The target is the flagellar protein FliT from Aquaspirillaceae: MSEGAFADWLAVLTLAQQAHEAVSQADWDTFLQLEDQYFSALAATQARPVNIASLDADRHEAFTQLVQQVIDLHQETALLAEGYRNQLADELALTSNQGRLLKLYK

The starting binder is a 117-residue nanobody: EVQLVESGGGLVQPGGSLTLSCAASGFTVSIVVNAWYRQAPGKKRELVAFILPGGAAGYMDSVKGRFTISRDNAKNSVYLQMNSLRAEDTAVYYCAALDLRRADVSWGQGTLVTVSS

Folding the sequences together gives this model.
């Protein structure tokens, strides 16, 4: 019963791990293919929030560690993607508007 | 314009306490993941605590039982209560807002916490 409550977050973790691996290997085609799936999975966690008060201590800890892993992967993936976009902008001599947009992801 | 402004850092002795505050503008704190990160000299920035839109909070192991994250929706602010401080807690602390509906992370400029004599 309560493992169903984690299903959305487990899907998010799997996709976050795949996205992080893709950006770590500079596989931007795979990263872009995963992006829609990743944000769709995240939206599901907001539409069906886990009821934390109903979890025993072991499940609460497992949930916390799961969310912490997702947050860490999300942040690291965003930093790597921003780094790549900044490098690309420098190499392509992009317009000031494009450069300004890339700096906003910082 | 989205802004996060941290305050409350300073010099404190081991065993002491500090409360960090994060005032948000340009967005509503209750609809994003709010987090505190810290970065010690020569180390990677690391997640310290988070609080989800529904109020669920989590902590890294080394701060469990000593730190408490909270959110005041009326003041649009996030707090980190730090108790029983240790020298290894010395770091620049950053407030972050993560909008999990998109790849968007907003950062404050940081507030320095020094635990030493």
């Amino acid at each position: 019963m309560s493992e169903g409550a984690f299903a959305d977050w487990l899907a998010v973790l799997t996709l976050a791990q795949q996205a992080h691996e893709a950006v770590s290997q500079a596989d931007w085609d795979t990263f872009l293919q995963l992006e829609d799936q990743y944000f769709s999975a995240l939206a599901a966690t907001q539409a069906r929030p886990v009821n934390i008060a109903s979890l025993d201590a072991d499940r609460h800890e497992a949930f916390t560690q799961l969310v912490q892993q997702v947050i860490d992967l999300h942040q690291e993936t965003a930093l790597l993607a921003e780094g790549y976009r900044n490098q690309l902008a420098d190499e392509l001599a992009l317009t000031s508007n494009q450069g300004r947009l890339l700096k906003l992801y910082k | 314009e989205v802004q996060l402004v941290e305050s409350g850092g300073g010099l404190v002795q081991p065993g002491g306490s500090l409360t960090l505050s994060c005032a948000a503008s340009g967005f509503t704190v209750s609809i994003v993941v709010n987090a505190w990160y810290r970065q010690a000299p020569g180390k990677k920035r690391e997640l310290v605590a988070f609080i989800l839109p529904g109020g669920a909070a989590g902590y890294m192991d080394s701060v469990k039982g000593r730190f408490t994250i909270s959110r005041d929706n009326a003041k649009n602010s996030v707090y980190l209560q730090m108790n029983s401080l240790r020298a290894e807690d010395t770091a620049v602390y950053y407030c972050a807002a993560l909008d999990l509906r998109r790849a968007d992370v907003s950062w404050g400029q940081g507030t320095l916490v020094t635990v030493s004599s």

The site is largely helical. The nanobody's CDR2 sets Phe50, Leu52 and Ala56 against a mostly apolar surface formed by FliT Trp9, Ile52, Phe63, Thr64, Val67 and Ile71. CDR3 Leu100 meets FliT Leu42, while framework Leu47 and Trp107 cover FliT Gln68, Ile71 and Gln75.

Numbering is sequential along each chain, not by an antibody scheme. Every substitution is made in the template, meaning the best nanobody so far. Both the structures and the effects on binding are computed estimates, untested by experiment.

## Mutant 1: p.Gly58His

The p.Gly58His mutant is predicted to bind less tightly than the template. CDR2 Gly58 only grazes FliT Thr64, and with histidine the complex cannot be modelled reliably, so the cause is unclear.

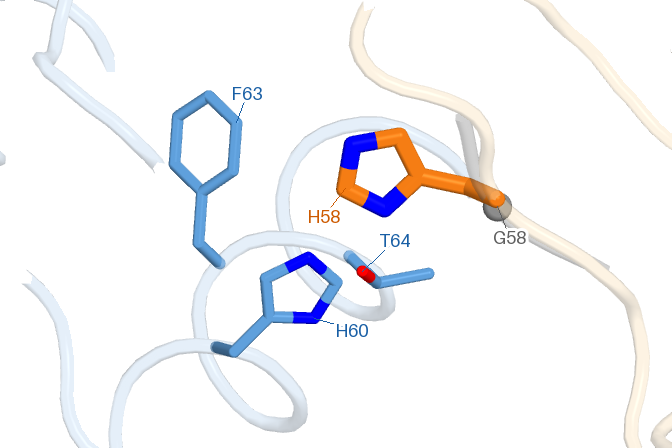
The p.Gly58His mutant laid onto the template's pose, with the old residue gray, the new one orange, and FliT His60, Phe63 and Thr64 blue. Each close-up shows one of several predicted models, with close polar atoms joined by dashes; the discussion ignores those that don't recur across predictions.

## Mutant 2: p.Arg102Ala

In the p.Arg102Ala mutant, modelled binding is about as strong as in the template. The CDR3 arginine only brushes FliT Phe39 and His74, and alanine still brushes Phe39, suggesting that the long, charged side chain adds little. The template stays.

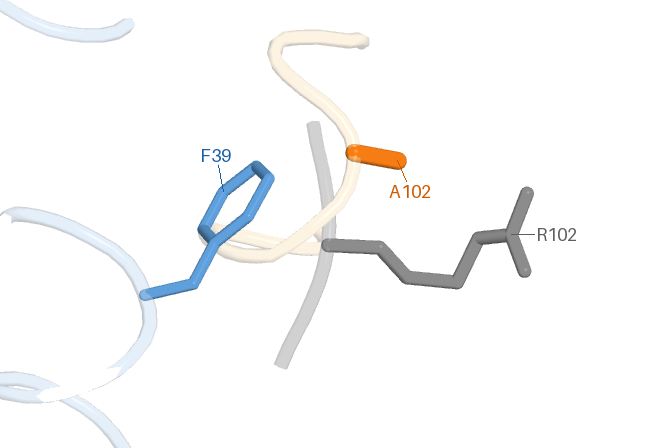
The p.Arg102Ala substitution with FliT Phe39.

## Mutant 3: p.Gly58Leu

For p.Gly58Leu, predicted binding improves greatly. Where glycine merely skims FliT Thr64, leucine packs against FliT Ile52 and Phe63, probably covering apolar surface that suits it better than the more polar histidine. Elsewhere, binder Tyr37 gains a hydrogen bond to FliT Gln75, and binder Met60 and Leu98 settle against FliT Gln68 and Gln75, respectively. This becomes the template.

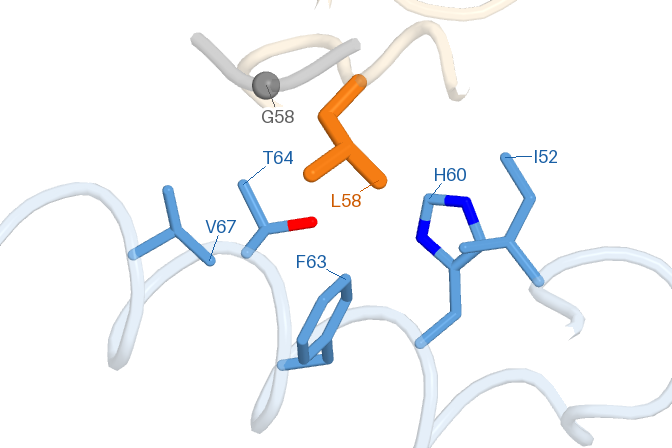
The p.Gly58Leu substitution with FliT Ile52, Phe63 and Thr64.

## Mutant 4: p.Pro53Ser and p.Leu58Gly

Against the template, p.Pro53Ser with p.Leu58Gly is computed to bind far worse. At binder position 53, proline and serine alike hardly reach FliT Gln46. Glycine at 58 gives up the packing against FliT Ile52 and Phe63, which probably explains the loss, given mutant 3. A new salt bridge from binder Lys64 to FliT Glu61 does not compensate.

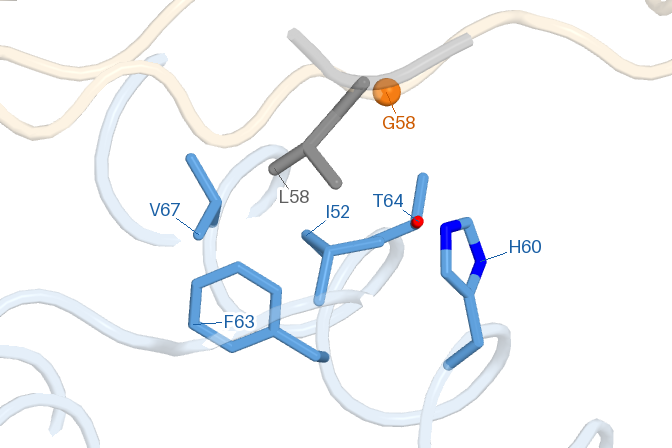
The p.Leu58Gly substitution with FliT Ile52, Phe63 and Thr64.

## Mutant 5: p.Ala56Phe and p.Ala103Gly

With p.Ala56Phe and p.Ala103Gly, the nanobody is expected to hold FliT far less firmly. The alanines rest against FliT Ile52 and Ala78, respectively, and the mutant has no dependable pose. Phenylalanine might crowd CDR2, or glycine loosen CDR3, but the effects cannot be separated.

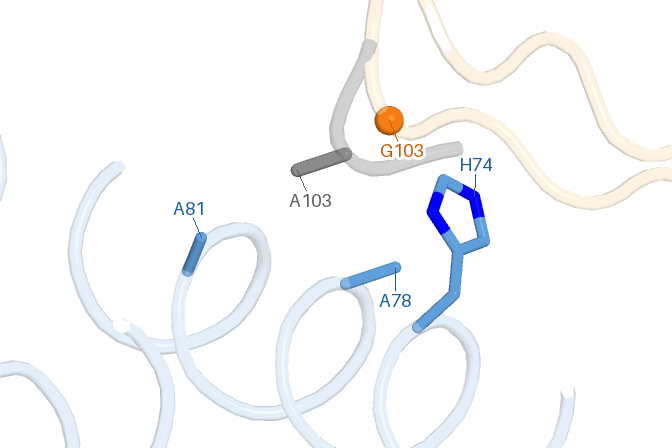
The p.Ala103Gly substitution laid onto the template's pose, with FliT His74, Ala78 and Ala81.

## Mutant 6: p.Phe50Tyr and p.Leu98Tyr

Introduced into the template, p.Phe50Tyr and p.Leu98Tyr produce a predicted loss in binding. The binder's ring at 50 trades FliT Thr64 for Gln68, and tyrosine at 98 loses leucine's contact with FliT His74. Framework contacts to FliT Gln68 and Gln75 also go, as though the larger, more polar side chains unseat their neighbours.

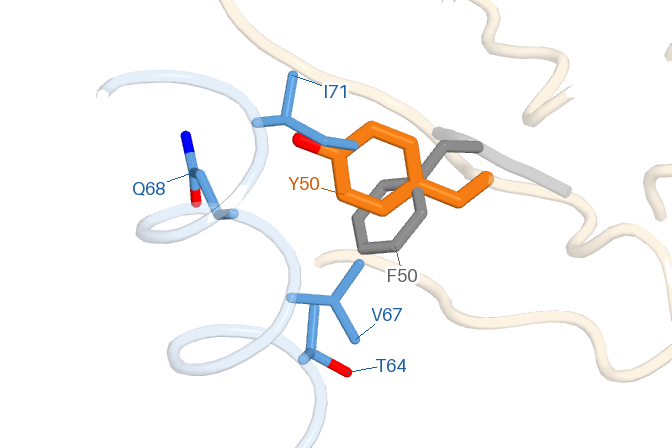
The p.Phe50Tyr substitution with FliT Thr64, Val67, Gln68 and Ile71.

## Mutant 7: p.Ile31Thr and p.Val33Ile

The mutant carrying p.Ile31Thr and p.Val33Ile is predicted to bind more tightly. In CDR1, neither residue at 31 makes a lasting contact, but isoleucine's extra carbon at 33 turns a glancing touch on FliT Ile71 into packing. That is the likelier contributor, though it is not tested alone. Both substitutions enter the template.

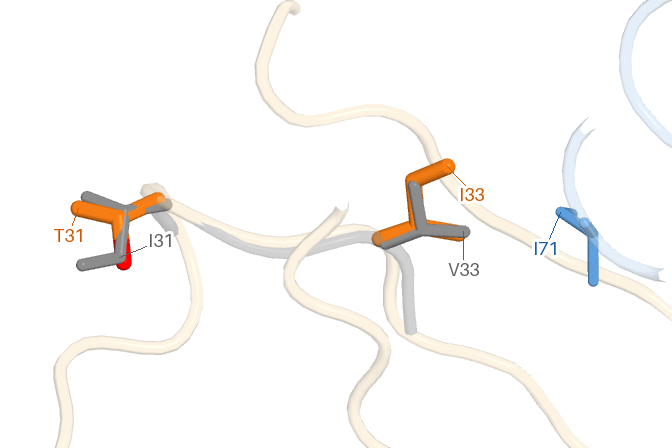
The p.Val33Ile and p.Ile31Thr substitutions with FliT Ile71.

## Mutant 8: p.Leu100Phe and p.Arg101Tyr

In the mutant with p.Leu100Phe and p.Arg101Tyr, modelled binding is far weaker. Binder Leu100 nestles among FliT Trp9, Leu42, Val70 and His74, with a backbone hydrogen bond to FliT Tyr38. Phenylalanine loses Trp9 and that bond, perhaps because a flat ring fits poorly. Tyrosine at 101 packs against FliT Phe39, which arginine only skims, but binder Arg102 loses its backbone bond to FliT His74.

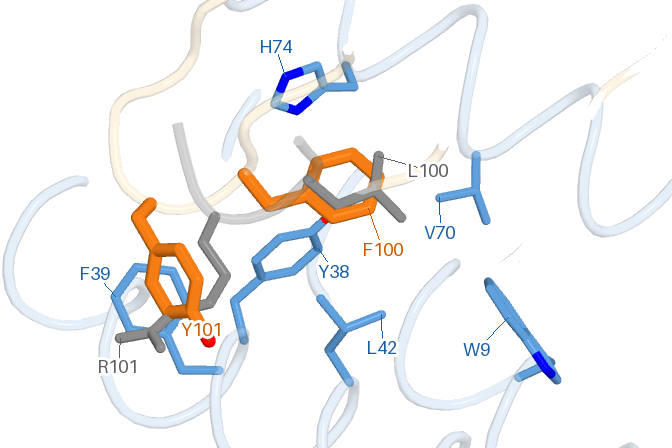
The p.Leu100Phe and p.Arg101Tyr substitutions with FliT Trp9, Tyr38, Phe39 and His74.

## Mutant 9: p.Leu52Ile and p.Leu100Phe

For p.Leu52Ile with p.Leu100Phe, predicted binding suffers badly. Isoleucine at binder position 52 keeps leucine's contacts with FliT Trp9 and Phe63, whereas phenylalanine again loses Trp9 and the bond to FliT Tyr38. The repetition casts suspicion on position 100 without isolating it.

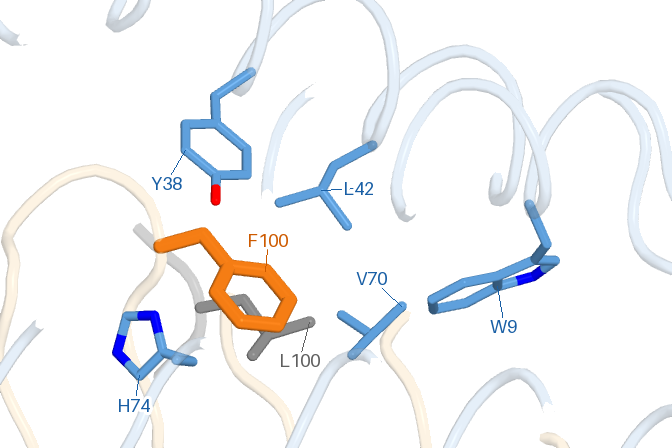
The p.Leu100Phe substitution with FliT Trp9, Tyr38, Leu42, Val70 and His74.

## Mutant 10: p.Gly54Ser and p.Leu98Ile

Compared with the template, p.Gly54Ser with p.Leu98Ile is computed to bind better. Serine reaches Pro49 in a FliT loop, where glycine has no stable contact, and isoleucine shifts the packing of binder position 98 from FliT Gln75 to the apolar Ile71. Either could help, and both are carried forward.

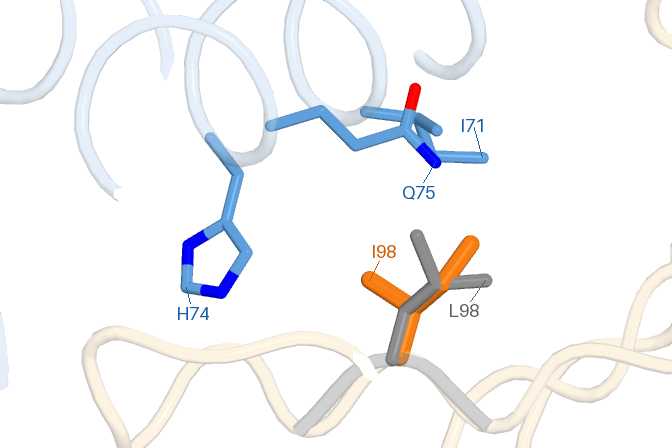
The p.Leu98Ile substitution with FliT Ile71, His74 and Gln75.

## Mutant 11: p.Ile33Met

With p.Ile33Met, the nanobody is expected to hold FliT less firmly. Methionine keeps FliT Ile71 and extends to Trp9 and Val67, but binder Ile98 loses its own contact with Ile71. The longer, more flexible chain may disturb nearby packing more than its reach repays.

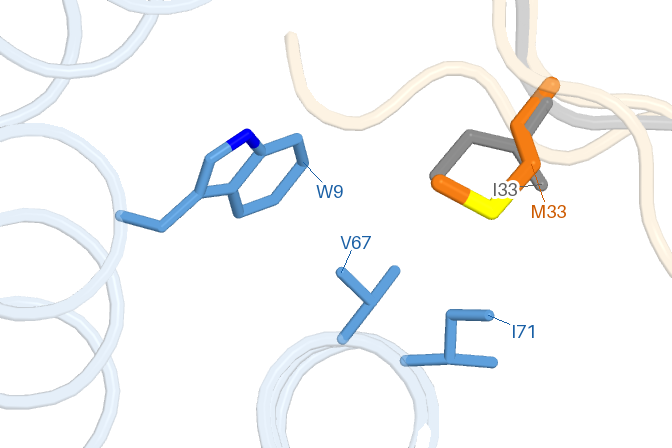
The p.Ile33Met substitution with FliT Trp9, Val67 and Ile71.

## Mutant 12: p.Leu52Asn and p.Arg101Lys

Placed in the template, p.Leu52Asn and p.Arg101Lys produce a large predicted loss in binding. No trustworthy pose emerges. Binder Leu52 lies against FliT Phe63, while binder Arg101 makes only marginal contacts, so a polar amide on apolar surface is the more plausible culprit.

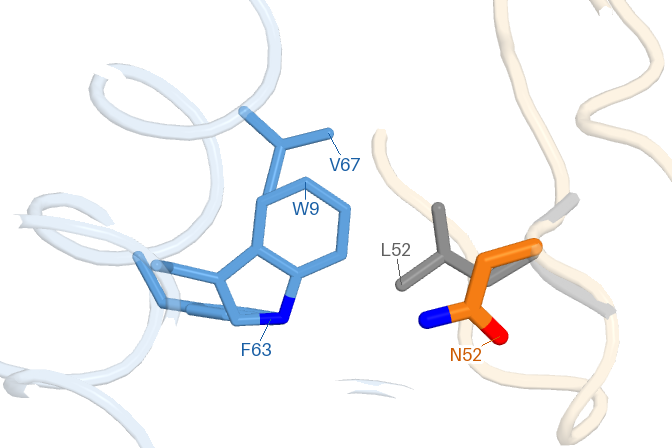
The p.Leu52Asn substitution laid onto the template's pose, with FliT Trp9, Phe63 and Val67.

## Mutant 13: p.Ser54Phe

The p.Ser54Phe mutant is predicted to bind less tightly. The ring lies against FliT Gln46 and abandons serine's contact with FliT Pro49, suggesting that the space beside the proline suits a small residue.

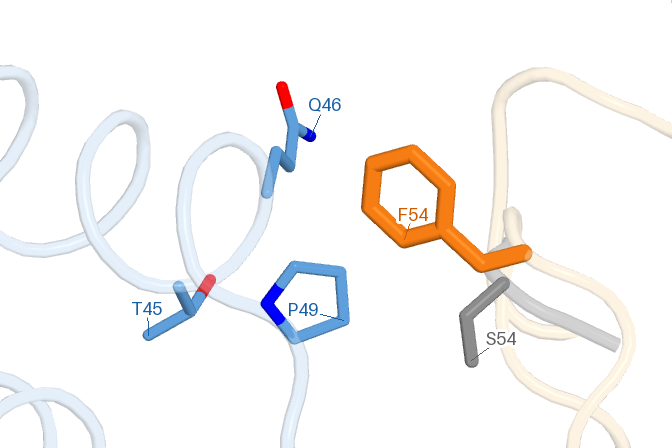
The p.Ser54Phe substitution with FliT Thr45, Gln46 and Pro49.

## Mutant 14: p.Phe50Trp and p.Leu100Ile

In the mutant with p.Phe50Trp and p.Leu100Ile, computed binding is far weaker. Two well-packed binder residues change together: Phe50, against FliT Thr64, Val67 and Ile71, and Leu100, in the pocket beside FliT Trp9. Extra bulk or altered branching could be responsible, but the pose is too uncertain to say.

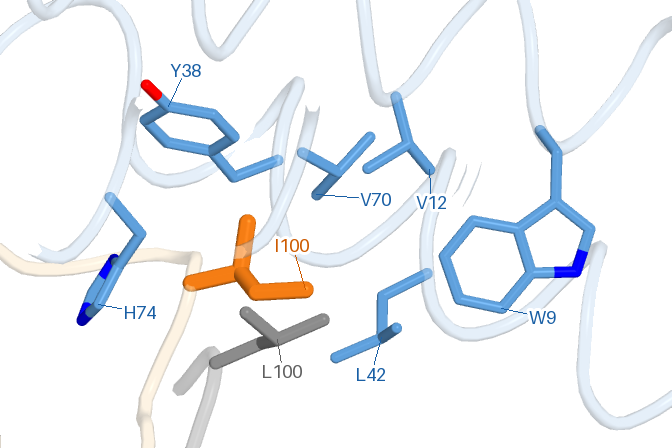
The p.Leu100Ile substitution with FliT Trp9, Tyr38, Leu42 and Val70.

## Mutant 15: p.Leu100Ile and p.Asp104Asn

For p.Leu100Ile with p.Asp104Asn, predicted binding falls sharply. Asparagine preserves aspartate's backbone hydrogen bond to FliT His74. Isoleucine, however, loses FliT Trp9, Val70 and the bond to Tyr38, so branching nearer the backbone probably fits this pocket poorly.

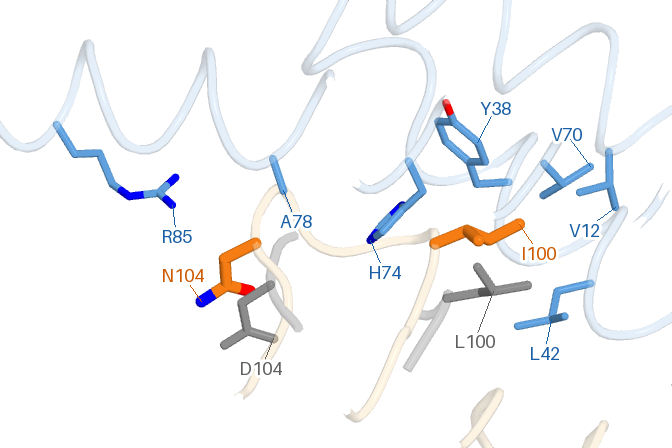
The p.Leu100Ile and p.Asp104Asn substitutions with FliT Tyr38, Leu42, Val70 and His74.

## Mutant 16: p.Asp104Glu

Against the template, p.Asp104Glu is modelled to bind about equally well. Glutamate loses the backbone bond to FliT His74 and finds no steady replacement, so this CDR3 contact seems dispensable. The template keeps aspartate.

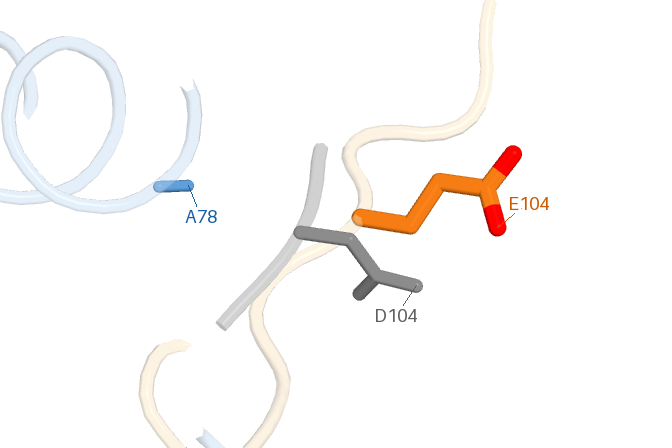
The p.Asp104Glu substitution with FliT Ala78.

## Mutant 17: p.Ile33Tyr and p.Phe50Leu

With p.Ile33Tyr and p.Phe50Leu, the nanobody is expected to hold FliT far less firmly. Both original residues press against FliT Ile71. Enlarging one and shrinking the other may spoil their joint fit, though there is no reliable pose to confirm it.

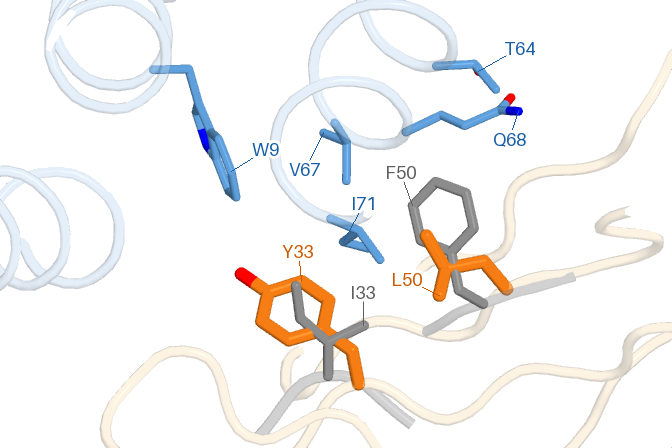
The p.Phe50Leu and p.Ile33Tyr substitutions with FliT Thr64, Val67 and Ile71.

## Mutant 18: p.Arg102His

Introduced into the template, p.Arg102His produces essentially no change in predicted binding. Both residues make a backbone hydrogen bond to FliT His74, and, as with alanine earlier, the side chain seems to matter little. Arginine stays.

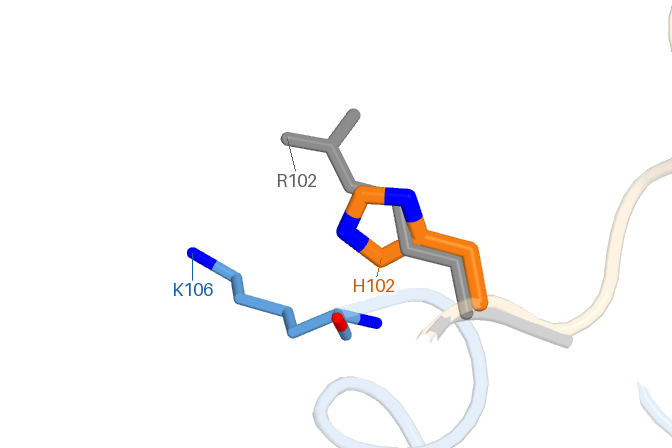
The p.Arg102His substitution with FliT Lys106.

## Mutant 19: p.Val105Thr

The p.Val105Thr mutant is predicted to bind more tightly. CDR3 Val105 simply rests against FliT Gln75, whereas the similarly shaped threonine hydrogen-bonds to it. A hydroxyl is probably a better partner than a methyl for that amide, and the substitution is kept.

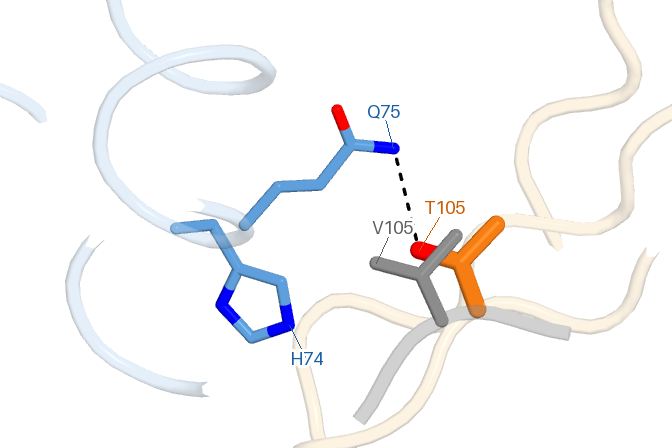
The p.Val105Thr substitution with FliT His74 and Gln75.

## The resulting design

Mutant 19 ranks best overall and is predicted to bind far better than the start. It carries p.Ile31Thr, p.Val33Ile, p.Gly54Ser, p.Gly58Leu, p.Leu98Ile and p.Val105Thr.

Its sequence is: EVQLVESGGGLVQPGGSLTLSCAASGFTVSTVINAWYRQAPGKKRELVAFILPSGAALYMDSVKGRFTISRDNAKNSVYLQMNSLRAEDTAVYYCAAIDLRRADTSWGQGTLVTVSS

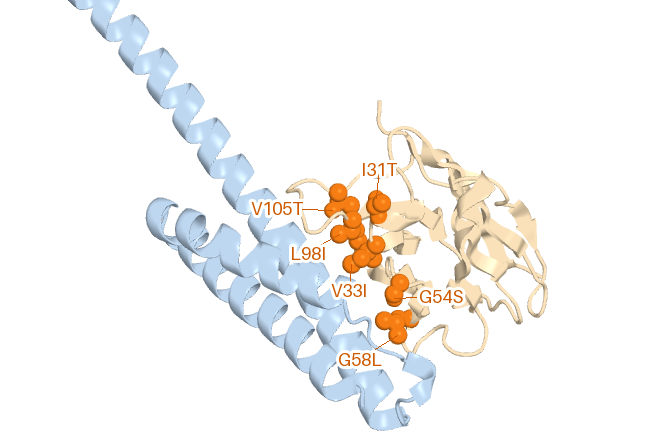
The final complex, with FliT pale blue, the nanobody pale orange, and side chains that differ from the start as orange spheres.

## What FliT wants from a binder

The predictions favor closely fitted apolar side chains at the centre: binder Leu58 against FliT Ile52 and Phe63, binder Leu52 against FliT Trp9 and Phe63, and binder Ile33, Phe50 and Ile98 around FliT Ile71. They also favor binder Leu100 among FliT Trp9, Leu42, Val70 and His74. The evidence for positions 50, 52, 98 and 100 comes only from paired substitutions.

Around that core, they favor the binder's small Ser54 beside FliT Pro49, and hydrogen bonds from binder Tyr37 and Thr105 to FliT Gln75. Binder positions 102 and 104 tolerate the single changes tried.

They disfavor glycine or histidine at binder position 58, methionine at 33 and phenylalanine at 54. Every mutant that alters binder Phe50, Leu52 or Leu100 also ranks lower, even with conservative replacements, so shape appears to matter here as well as hydrophobicity.